User: How can a binder cover a helical surface where aromatic and aliphatic side chains lie among glutamates and lysines, burying the oily groups without stranding the charges? My target is human putative nucleosome assembly protein 1-like 6, and I have an 87-residue minibinder.

Target sequence: MMEGLGEHSTAGEMGPLLGAVAATASPQSLMEYSSDADFIESLPLVVKYRVYTLKKLQAKCAVLEAKYLREFHSVERKFATIYGPLLEKRRQITNALYEPTKEECER

Starting binder: MIEFLRAFVPLMERTLRLVAELGDVDREAEKRKVRRTMKLYRKVEAAVAASDDDLDEEEAAELRRLMREARRLYRRLKRALEELERQ

The two are predicted to dock like this:
């Protein structure tokens, strides 16, 4: 199914040159450049299609990440409500042991 | 703590599943998820160690079971993070 989207290459698919650009650019590299619309439009059609496909995957991953983070924060808030005071009390005791020097920042 | 772990253990499992499915798609996003989950586990471990709750034998056994599972998943998360950083 996904291979059916290479329609614009025309009869000129004799160009391993397009393959050289796509083959040397990793998905991570293409994603880094994909924020510049003028750059994307300057690319060969095959590479441009690959960039747009990766951007769609990135968008789907962002939705999944947002759902995950909501769930994570719900779980984290539950923990903090139950045990946050205990952990803060222990942190205060530790800080008292280090009172003269406060270079040790605990995050 | 038992109720919390019953929610946290599945979250740890989902984190690992997302790394397996999406680690090649958005490596940095998956690293962030793993780091966040590992950080929360360390807070949980500290809270359990500091806890002096009166648990009956059944509750104590369940807590130990859940903590064993969470620790196993934490080790898997640590390995997954190391692999993601190696790339």
């Amino acid at each position: 199914m996904m291979e059916g989207l290479g329609e614009h290459s025309t009869a000129g698919e004799m160009g391993p040159l397009l393959g050289a650009v796509a083959a040397t650019a990793s998905p991570q590299s293409l994603m880094e450049y994909s924020s510049d619309a003028d750059f994307i439009e300057s690319l060969p059609l095959v590479v441009k299609y690959r960039v747009y496909t990766l951007k769609k995957l990135q968008a789907k991953c962002a939705v999944l990440e947002a759902k995950y983070l909501r769930e994570f924060h719900s779980v984290e808030r539950k923990f903090a409500t139950i045990y946050g005071p205990l952990l803060e009390k222990r942190r205060q005791i530790t800080n008292a042991l280090y009172e003269p020097t406060k270079e040790e920042c605990e995050r | 703590m038992i109720e919390f772990l019953r929610a946290f253990v599945p979250l740890m499992e989902r984190t690992l599943r997302l790394v397996a499915e999406l680690g090649d798609v958005d490596r940095e996003a998956e690293k962030r998820k793993v780091r966040r989950t590992m950080k929360l586990y360390r807070k949980v471990e500290a809270a359990v160690a500091a806890s002096d709750d009166d648990l009956d034998e059944e509750e104590a056994a369940e807590l130990r079971r859940l903590m064993r599972e969470a620790r196993r998943l934490y080790r898997r998360l640590k390995r997954a993070l190391e692999e993601l950083e190696r790339q």

Model: It takes a match of both shape and polarity. Every structure and binding effect here is computed, not measured. Each candidate is compared with the parent sequence, the best design so far.

User: Does p.Lys43Val make this a better or a worse binder?

Model: A worse one, by prediction. In the binder's second helix, valine keeps lysine's contact with target Phe79 and adds Tyr83, but binder Met1 loses its hold on that tyrosine. The rearrangement may outweigh the gain, and the mutation is dropped.

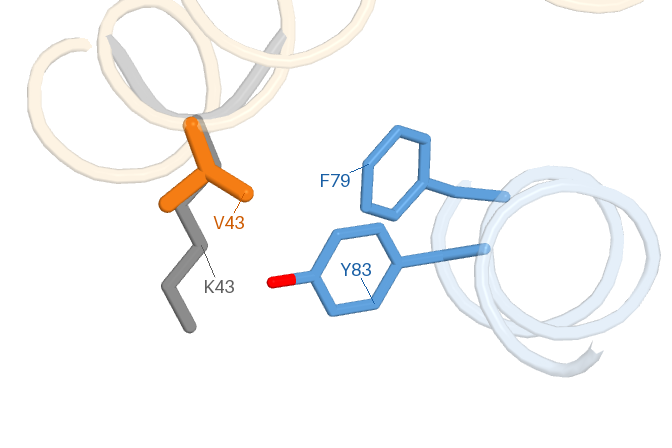
p.Lys43Val beside target Phe79 and Tyr83, with the old binder laid onto the new pose, the old side chain gray, the new orange and target residues blue. In every panel, a dashed line is a polar contact in that particular model; some don't hold up in repeat predictions, and the text doesn't count them.

User: Would p.Ala7Met be a step backward?

Model: No, a slight predicted step forward. Alanine in the first helix only grazes target Val75 and Lys78, whereas methionine rests against Lys78, plausibly using its length to reach lysine's hydrocarbon stem. This becomes the parent sequence.

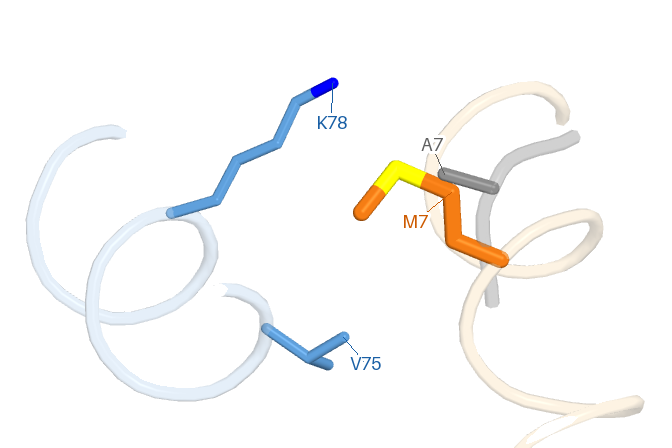
p.Ala7Met beside target Val75 and Lys78.

User: If the binder carried p.Val44Leu, would binding get stronger?

Model: No, it is expected to stay about the same. Either side chain meets target Phe79 from the second helix, so the extra carbon seems to add little. Valine stays.

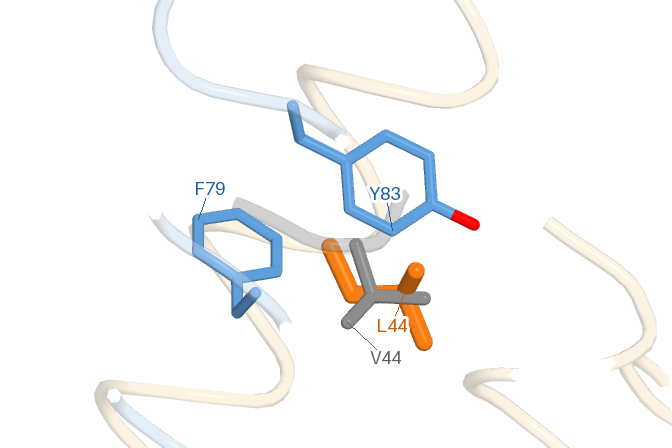
p.Val44Leu near target Phe79 and Tyr83.

User: Do p.Met1Tyr, p.Arg14Lys and p.Thr15Tyr together bring stronger binding than the parent sequence?

Model: No, predicted binding weakens greatly, and all are discarded. In the parent sequence, Met1 contacts target Tyr83, Arg14 pairs with target Glu71, and Thr15 hydrogen-bonds to target Tyr68. The candidate cannot be placed reliably, so its contacts are unknown and no single mutation takes the blame.

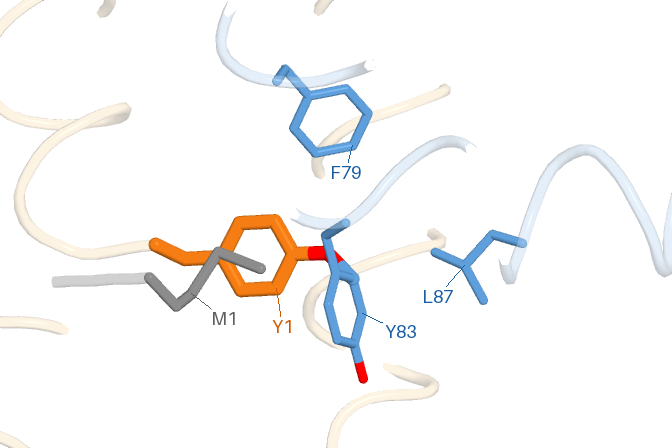
p.Met1Tyr with target Phe79, Tyr83 and Leu87.

User: Is the candidate with p.Met1Leu, p.Phe4Leu and p.Lys33Arg an improvement or a regression?

Model: Neither; it is modelled on par and not kept. The binder shifts: Leu1 meets target Ile82 instead of Tyr83, Leu4 still covers target Val75 and Phe79, and Arg33 preserves the salt bridge to target Glu65. Conserving hydrophobicity and charge may let the interface adjust.

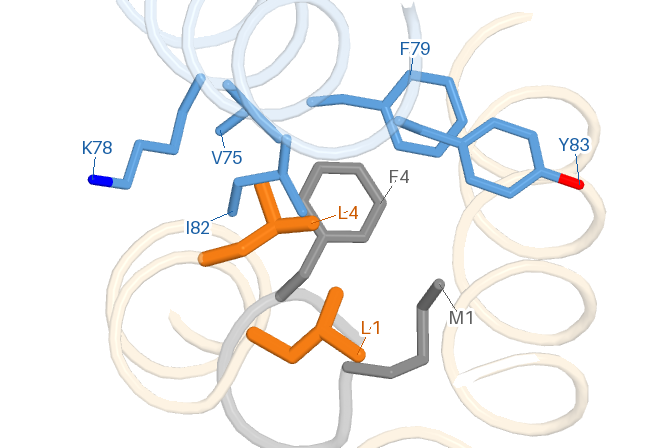
p.Phe4Leu and p.Met1Leu among target Val75, Lys78, Phe79, Ile82 and Tyr83.

User: Does p.Ala46Met favor binding or disfavor it?

Model: Neither, the prediction suggests. Alanine in the second helix skims target Leu87, and methionine only brushes target Tyr83 and Arg90. The longer chain apparently finds nowhere to settle, so alanine remains.

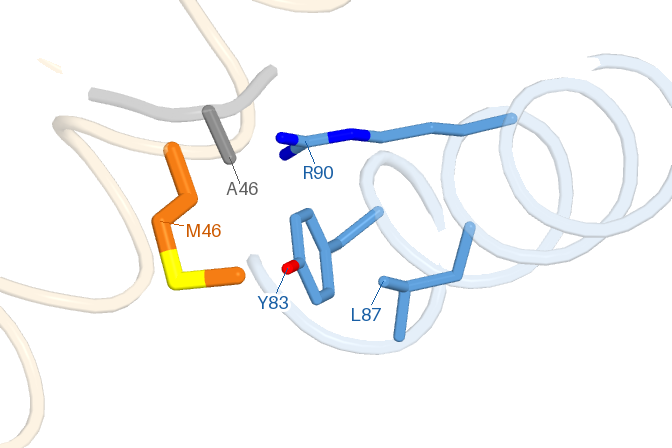
p.Ala46Met near target Tyr83, Leu87 and Arg90.

User: Is the binder better or worse with p.Leu40Val?

Model: Worse, as computed. Leucine in the second helix spans target Phe72, Glu76 and Phe79, while valine reaches only Phe72. It is probably too short to bridge the aromatic rings, and leucine is retained.

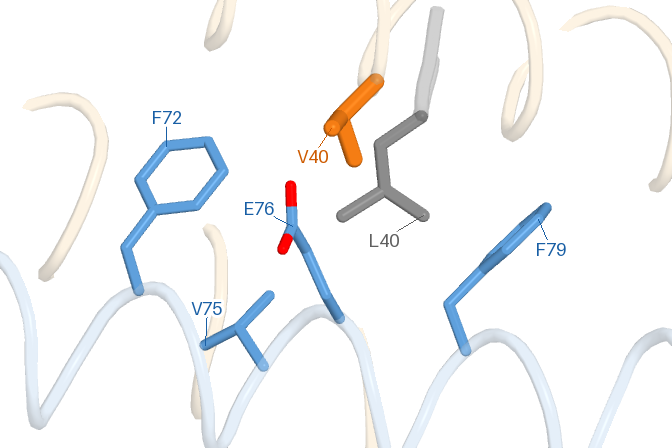
p.Leu40Val facing target Phe72, Val75, Glu76 and Phe79.

User: Would p.Met1Ile set the binder back?

Model: Yes, predicted binding worsens sharply. The binder's terminal methionine lies against target Tyr83, with a backbone hydrogen bond, whereas the isoleucine candidate has no dependable placement. Branching next to the backbone may matter, since leucine is tolerated in combination, but that is a guess. Methionine stays.

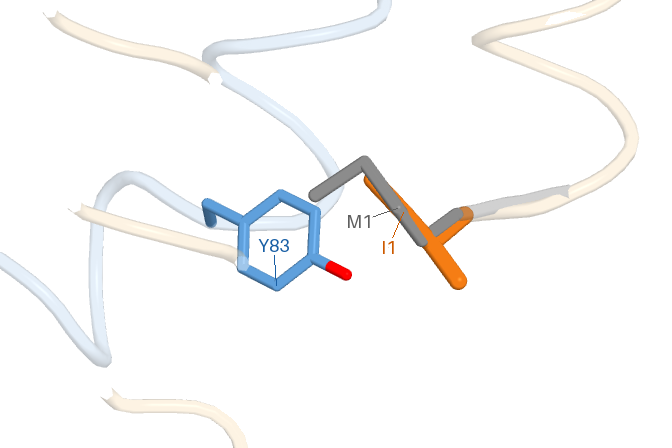
p.Met1Ile by target Tyr83, with the old binder laid onto the new pose.

User: With p.Leu18Arg, would binding strengthen?

Model: No, modelled binding hardly changes. Arginine in the first helix keeps leucine's contact with target Tyr68 and adds a salt bridge to Glu65, but binder Thr37 loses its hydrogen bond to that tyrosine. Gains and losses may cancel, and the parent sequence stands.

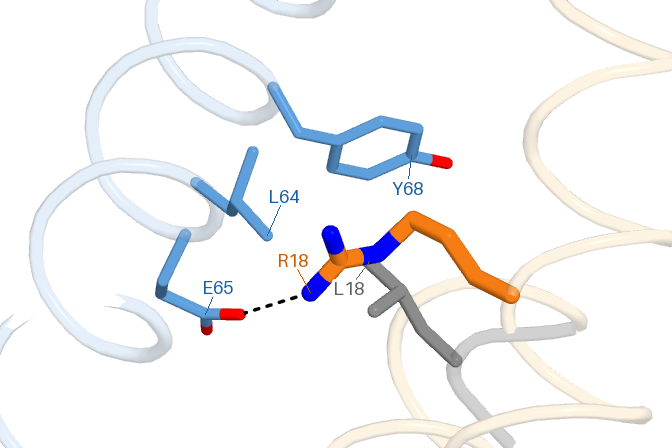
p.Leu18Arg near target Leu64, Glu65 and Tyr68.

User: Does p.Leu11Val give stronger binding than the parent sequence?

Model: No, the two roughly match in prediction, so leucine stays. From the first helix it touches target Tyr68, Phe72 and Val75, while valine keeps only Phe72. Binder Phe8 now meets target Val75, perhaps compensating.

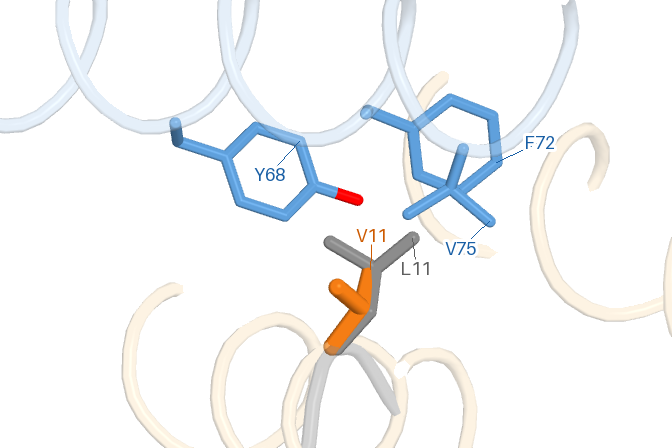
p.Leu11Val with target Tyr68, Phe72 and Val75, the old binder laid onto the new pose.

User: Is p.Thr15Val an improvement or a regression?

Model: Neither; computed binding is level. Similarly shaped valine still leans on target Tyr68 from the first helix but lacks threonine's hydrogen bond to it, suggesting that bond is dispensable. The mutation is not adopted.

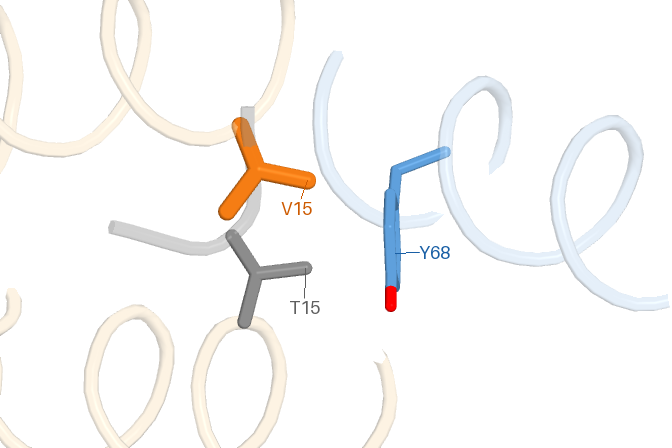
p.Thr15Val beside target Tyr68.

User: Does combining p.Met7Ala, p.Thr15Val and p.Ala47Glu favor binding or disfavor it?

Model: It disfavors predicted binding, and the set is dropped. Binder Ala7 largely lets go of target Lys78, and Val15 again gives up the hydrogen bond to target Tyr68. Binder Glu47 keeps alanine's neighbors, target Phe79, Tyr83 and Leu87, and pairs with Arg90. A charge among those oily groups could be costly, but its effect is not isolated.

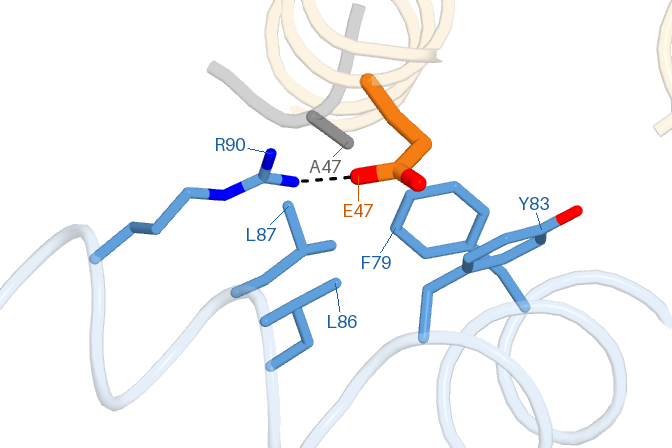
p.Ala47Glu among target Phe79, Tyr83, Leu86, Leu87 and Arg90.

User: Does p.Lys33Met make a better or a worse binder?

Model: A better one, by prediction. Lysine in the second helix forms a salt bridge with target Glu65 and touches Tyr68. Methionine lies against both and gains a backbone hydrogen bond to Tyr68, while binder Leu18 and Leu22 pick up target Leu64 and Cys61. Nonpolar packing seems to suit this spot more than an ion pair. This is the new parent sequence.

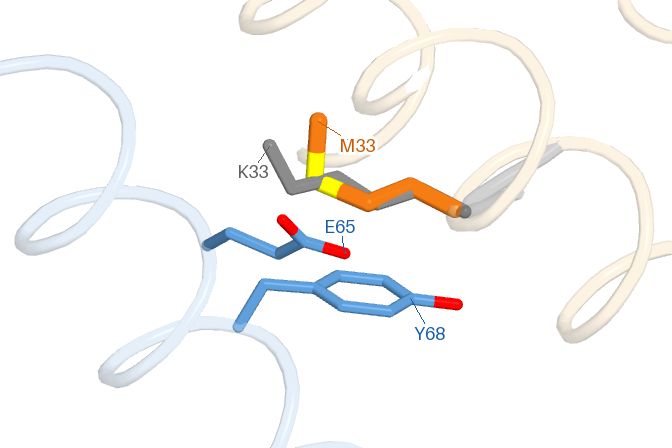
p.Lys33Met by target Glu65 and Tyr68, with the old binder laid onto the new pose.

User: Would p.Met12Gln, p.Leu40Met and p.Ala50Met be a step backward?

Model: No, more like standing still in the prediction. Binder position 12 has no lasting contact either way, and Met40 meets target Phe72, Glu76 and Phe79 as leucine does. Binder Met50 newly reaches target Tyr83, Leu86, Leu87 and Arg90. The contacts do not explain why this brings no net gain, and the candidate is set aside.

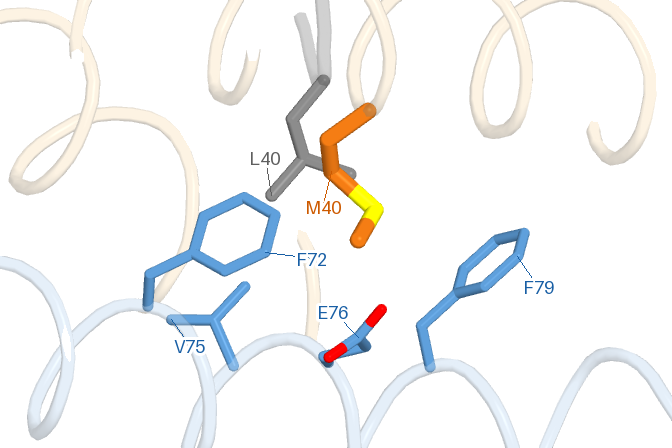
p.Leu40Met facing target Phe72, Val75, Glu76 and Phe79.

User: If the binder carried p.Pro10Gly, would it bind more strongly?

Model: No, expected binding stays similar. Neither residue steadily engages the target from the first helix, and both are generally poor helix formers. The parent sequence is unchanged.

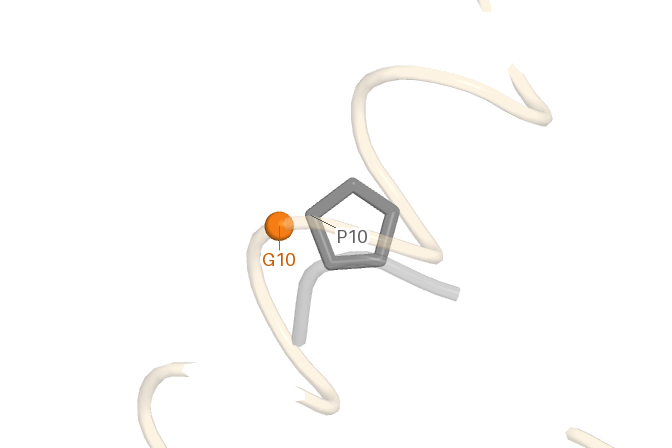
p.Pro10Gly, with no target residue close enough to draw.

User: Do p.Pro10Gly, p.Val25Leu and p.Leu40Met together strengthen binding over the parent sequence?

Model: Yes, stronger binding is predicted, and all are carried forward. Binder Gly10 just grazes target Glu71, and Leu25 in the loop keeps valine's partners, target Leu57 and Cys61. Binder Met40 trades target Glu76 for Val75 while holding Phe72 and Phe79. A closer hydrophobic fit is plausible, but the glycine alone is neutral and neither other mutation is tested singly, so credit goes to the combination.

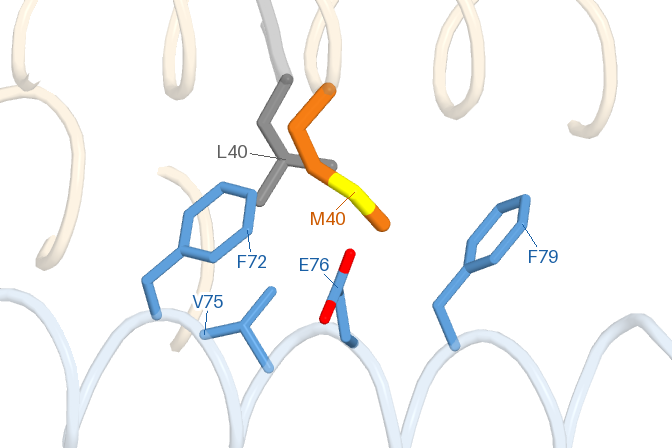
p.Leu40Met alongside target Phe72, Val75, Glu76 and Phe79.

User: Is the candidate with p.Phe4Glu, p.Glu21His and p.Val44Met an improvement or a regression?

Model: Neither; it is computed to be comparable and is not kept. Binder Phe4 covers target Val75, Lys78, Phe79, Ile82 and Tyr83, whereas glutamate retains only Lys78 and Ile82. Binder His21 loosens the contact with target Leu64, and Met44 stays on target Phe79. Why so much lost packing costs so little is unclear.

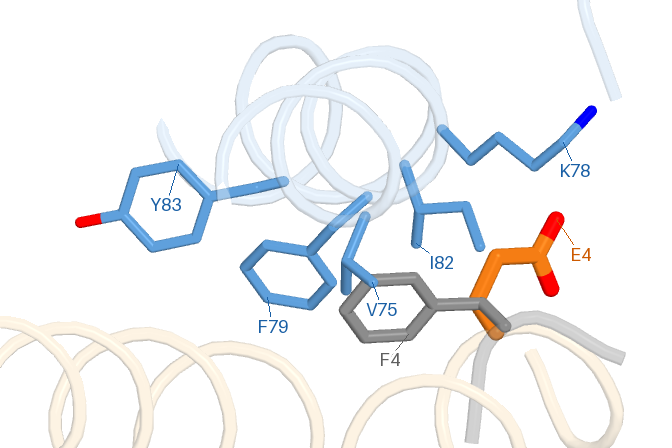
p.Phe4Glu among target Val75, Lys78, Phe79, Ile82 and Tyr83.

User: Does p.Lys31Leu favor binding or disfavor it?

Model: Neither, as modelled. This second-helix position makes no sustained target contact with either side chain, so leucine presumably has nothing to bury against. Lysine stays.

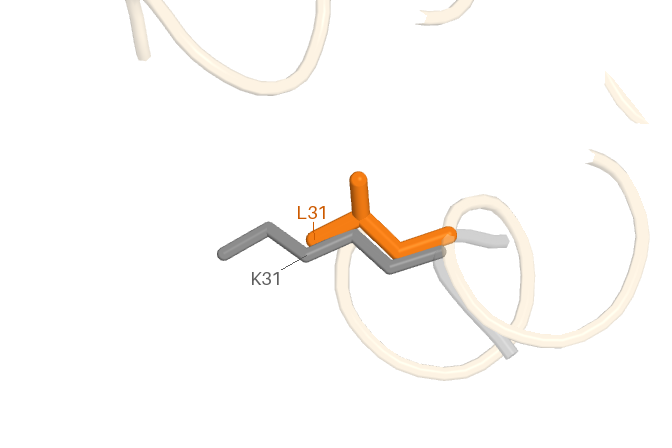
p.Lys31Leu, with no target residue near enough to show.

User: Which design is best overall, and what does this target want?

Model: The best carries p.Ala7Met, p.Pro10Gly, p.Val25Leu, p.Lys33Met and p.Leu40Met. It is predicted to bind far better than the starting binder, with moderate confidence in its interface.

Final binder: MIEFLRMFVGLMERTLRLVAELGDLDREAEKRMVRRTMKMYRKVEAAVAASDDDLDEEEAAELRRLMREARRLYRRLKRALEELERQ

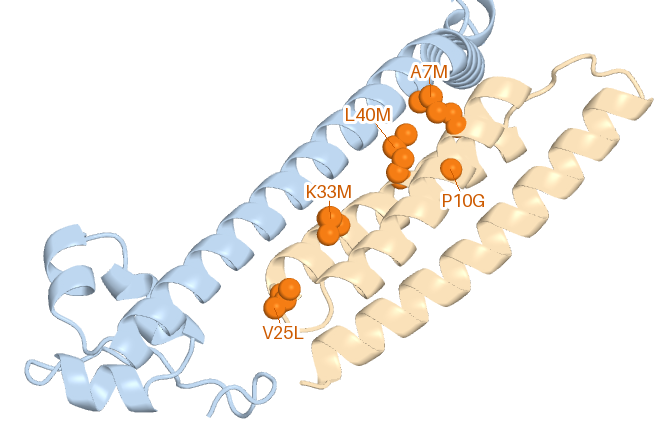
The final complex, with the target pale blue, the binder pale orange and side chains that differ from the start as orange spheres.

The predictions favor nonpolar coverage of the target's Tyr68, Phe72, Val75, Phe79 and Tyr83. On the binder, that means methionine at 33, leucine or methionine at 40, and methionine at 1, with a slight benefit from methionine at 7. Binder Phe4, Leu11, Val44 and Ala47 line the same strip, though positions 4, 11 and 44 tolerate change. Binder Leu25 covers target Leu57 and Cys61, while binder Arg14 and Arg32 pair with target Glu71 and Glu65.

The predictions argue against isoleucine at binder position 1 and valine at 40 or 43, and less certainly against the combinations placing tyrosines at 1 and 15 or glutamate at 47. Candidates that introduce a salt bridge at 18 or 47, or bulk at 46 or 50, show no predicted gain. What the predictions favor most is a long, flexible, nonpolar side chain where the binder already meets the target.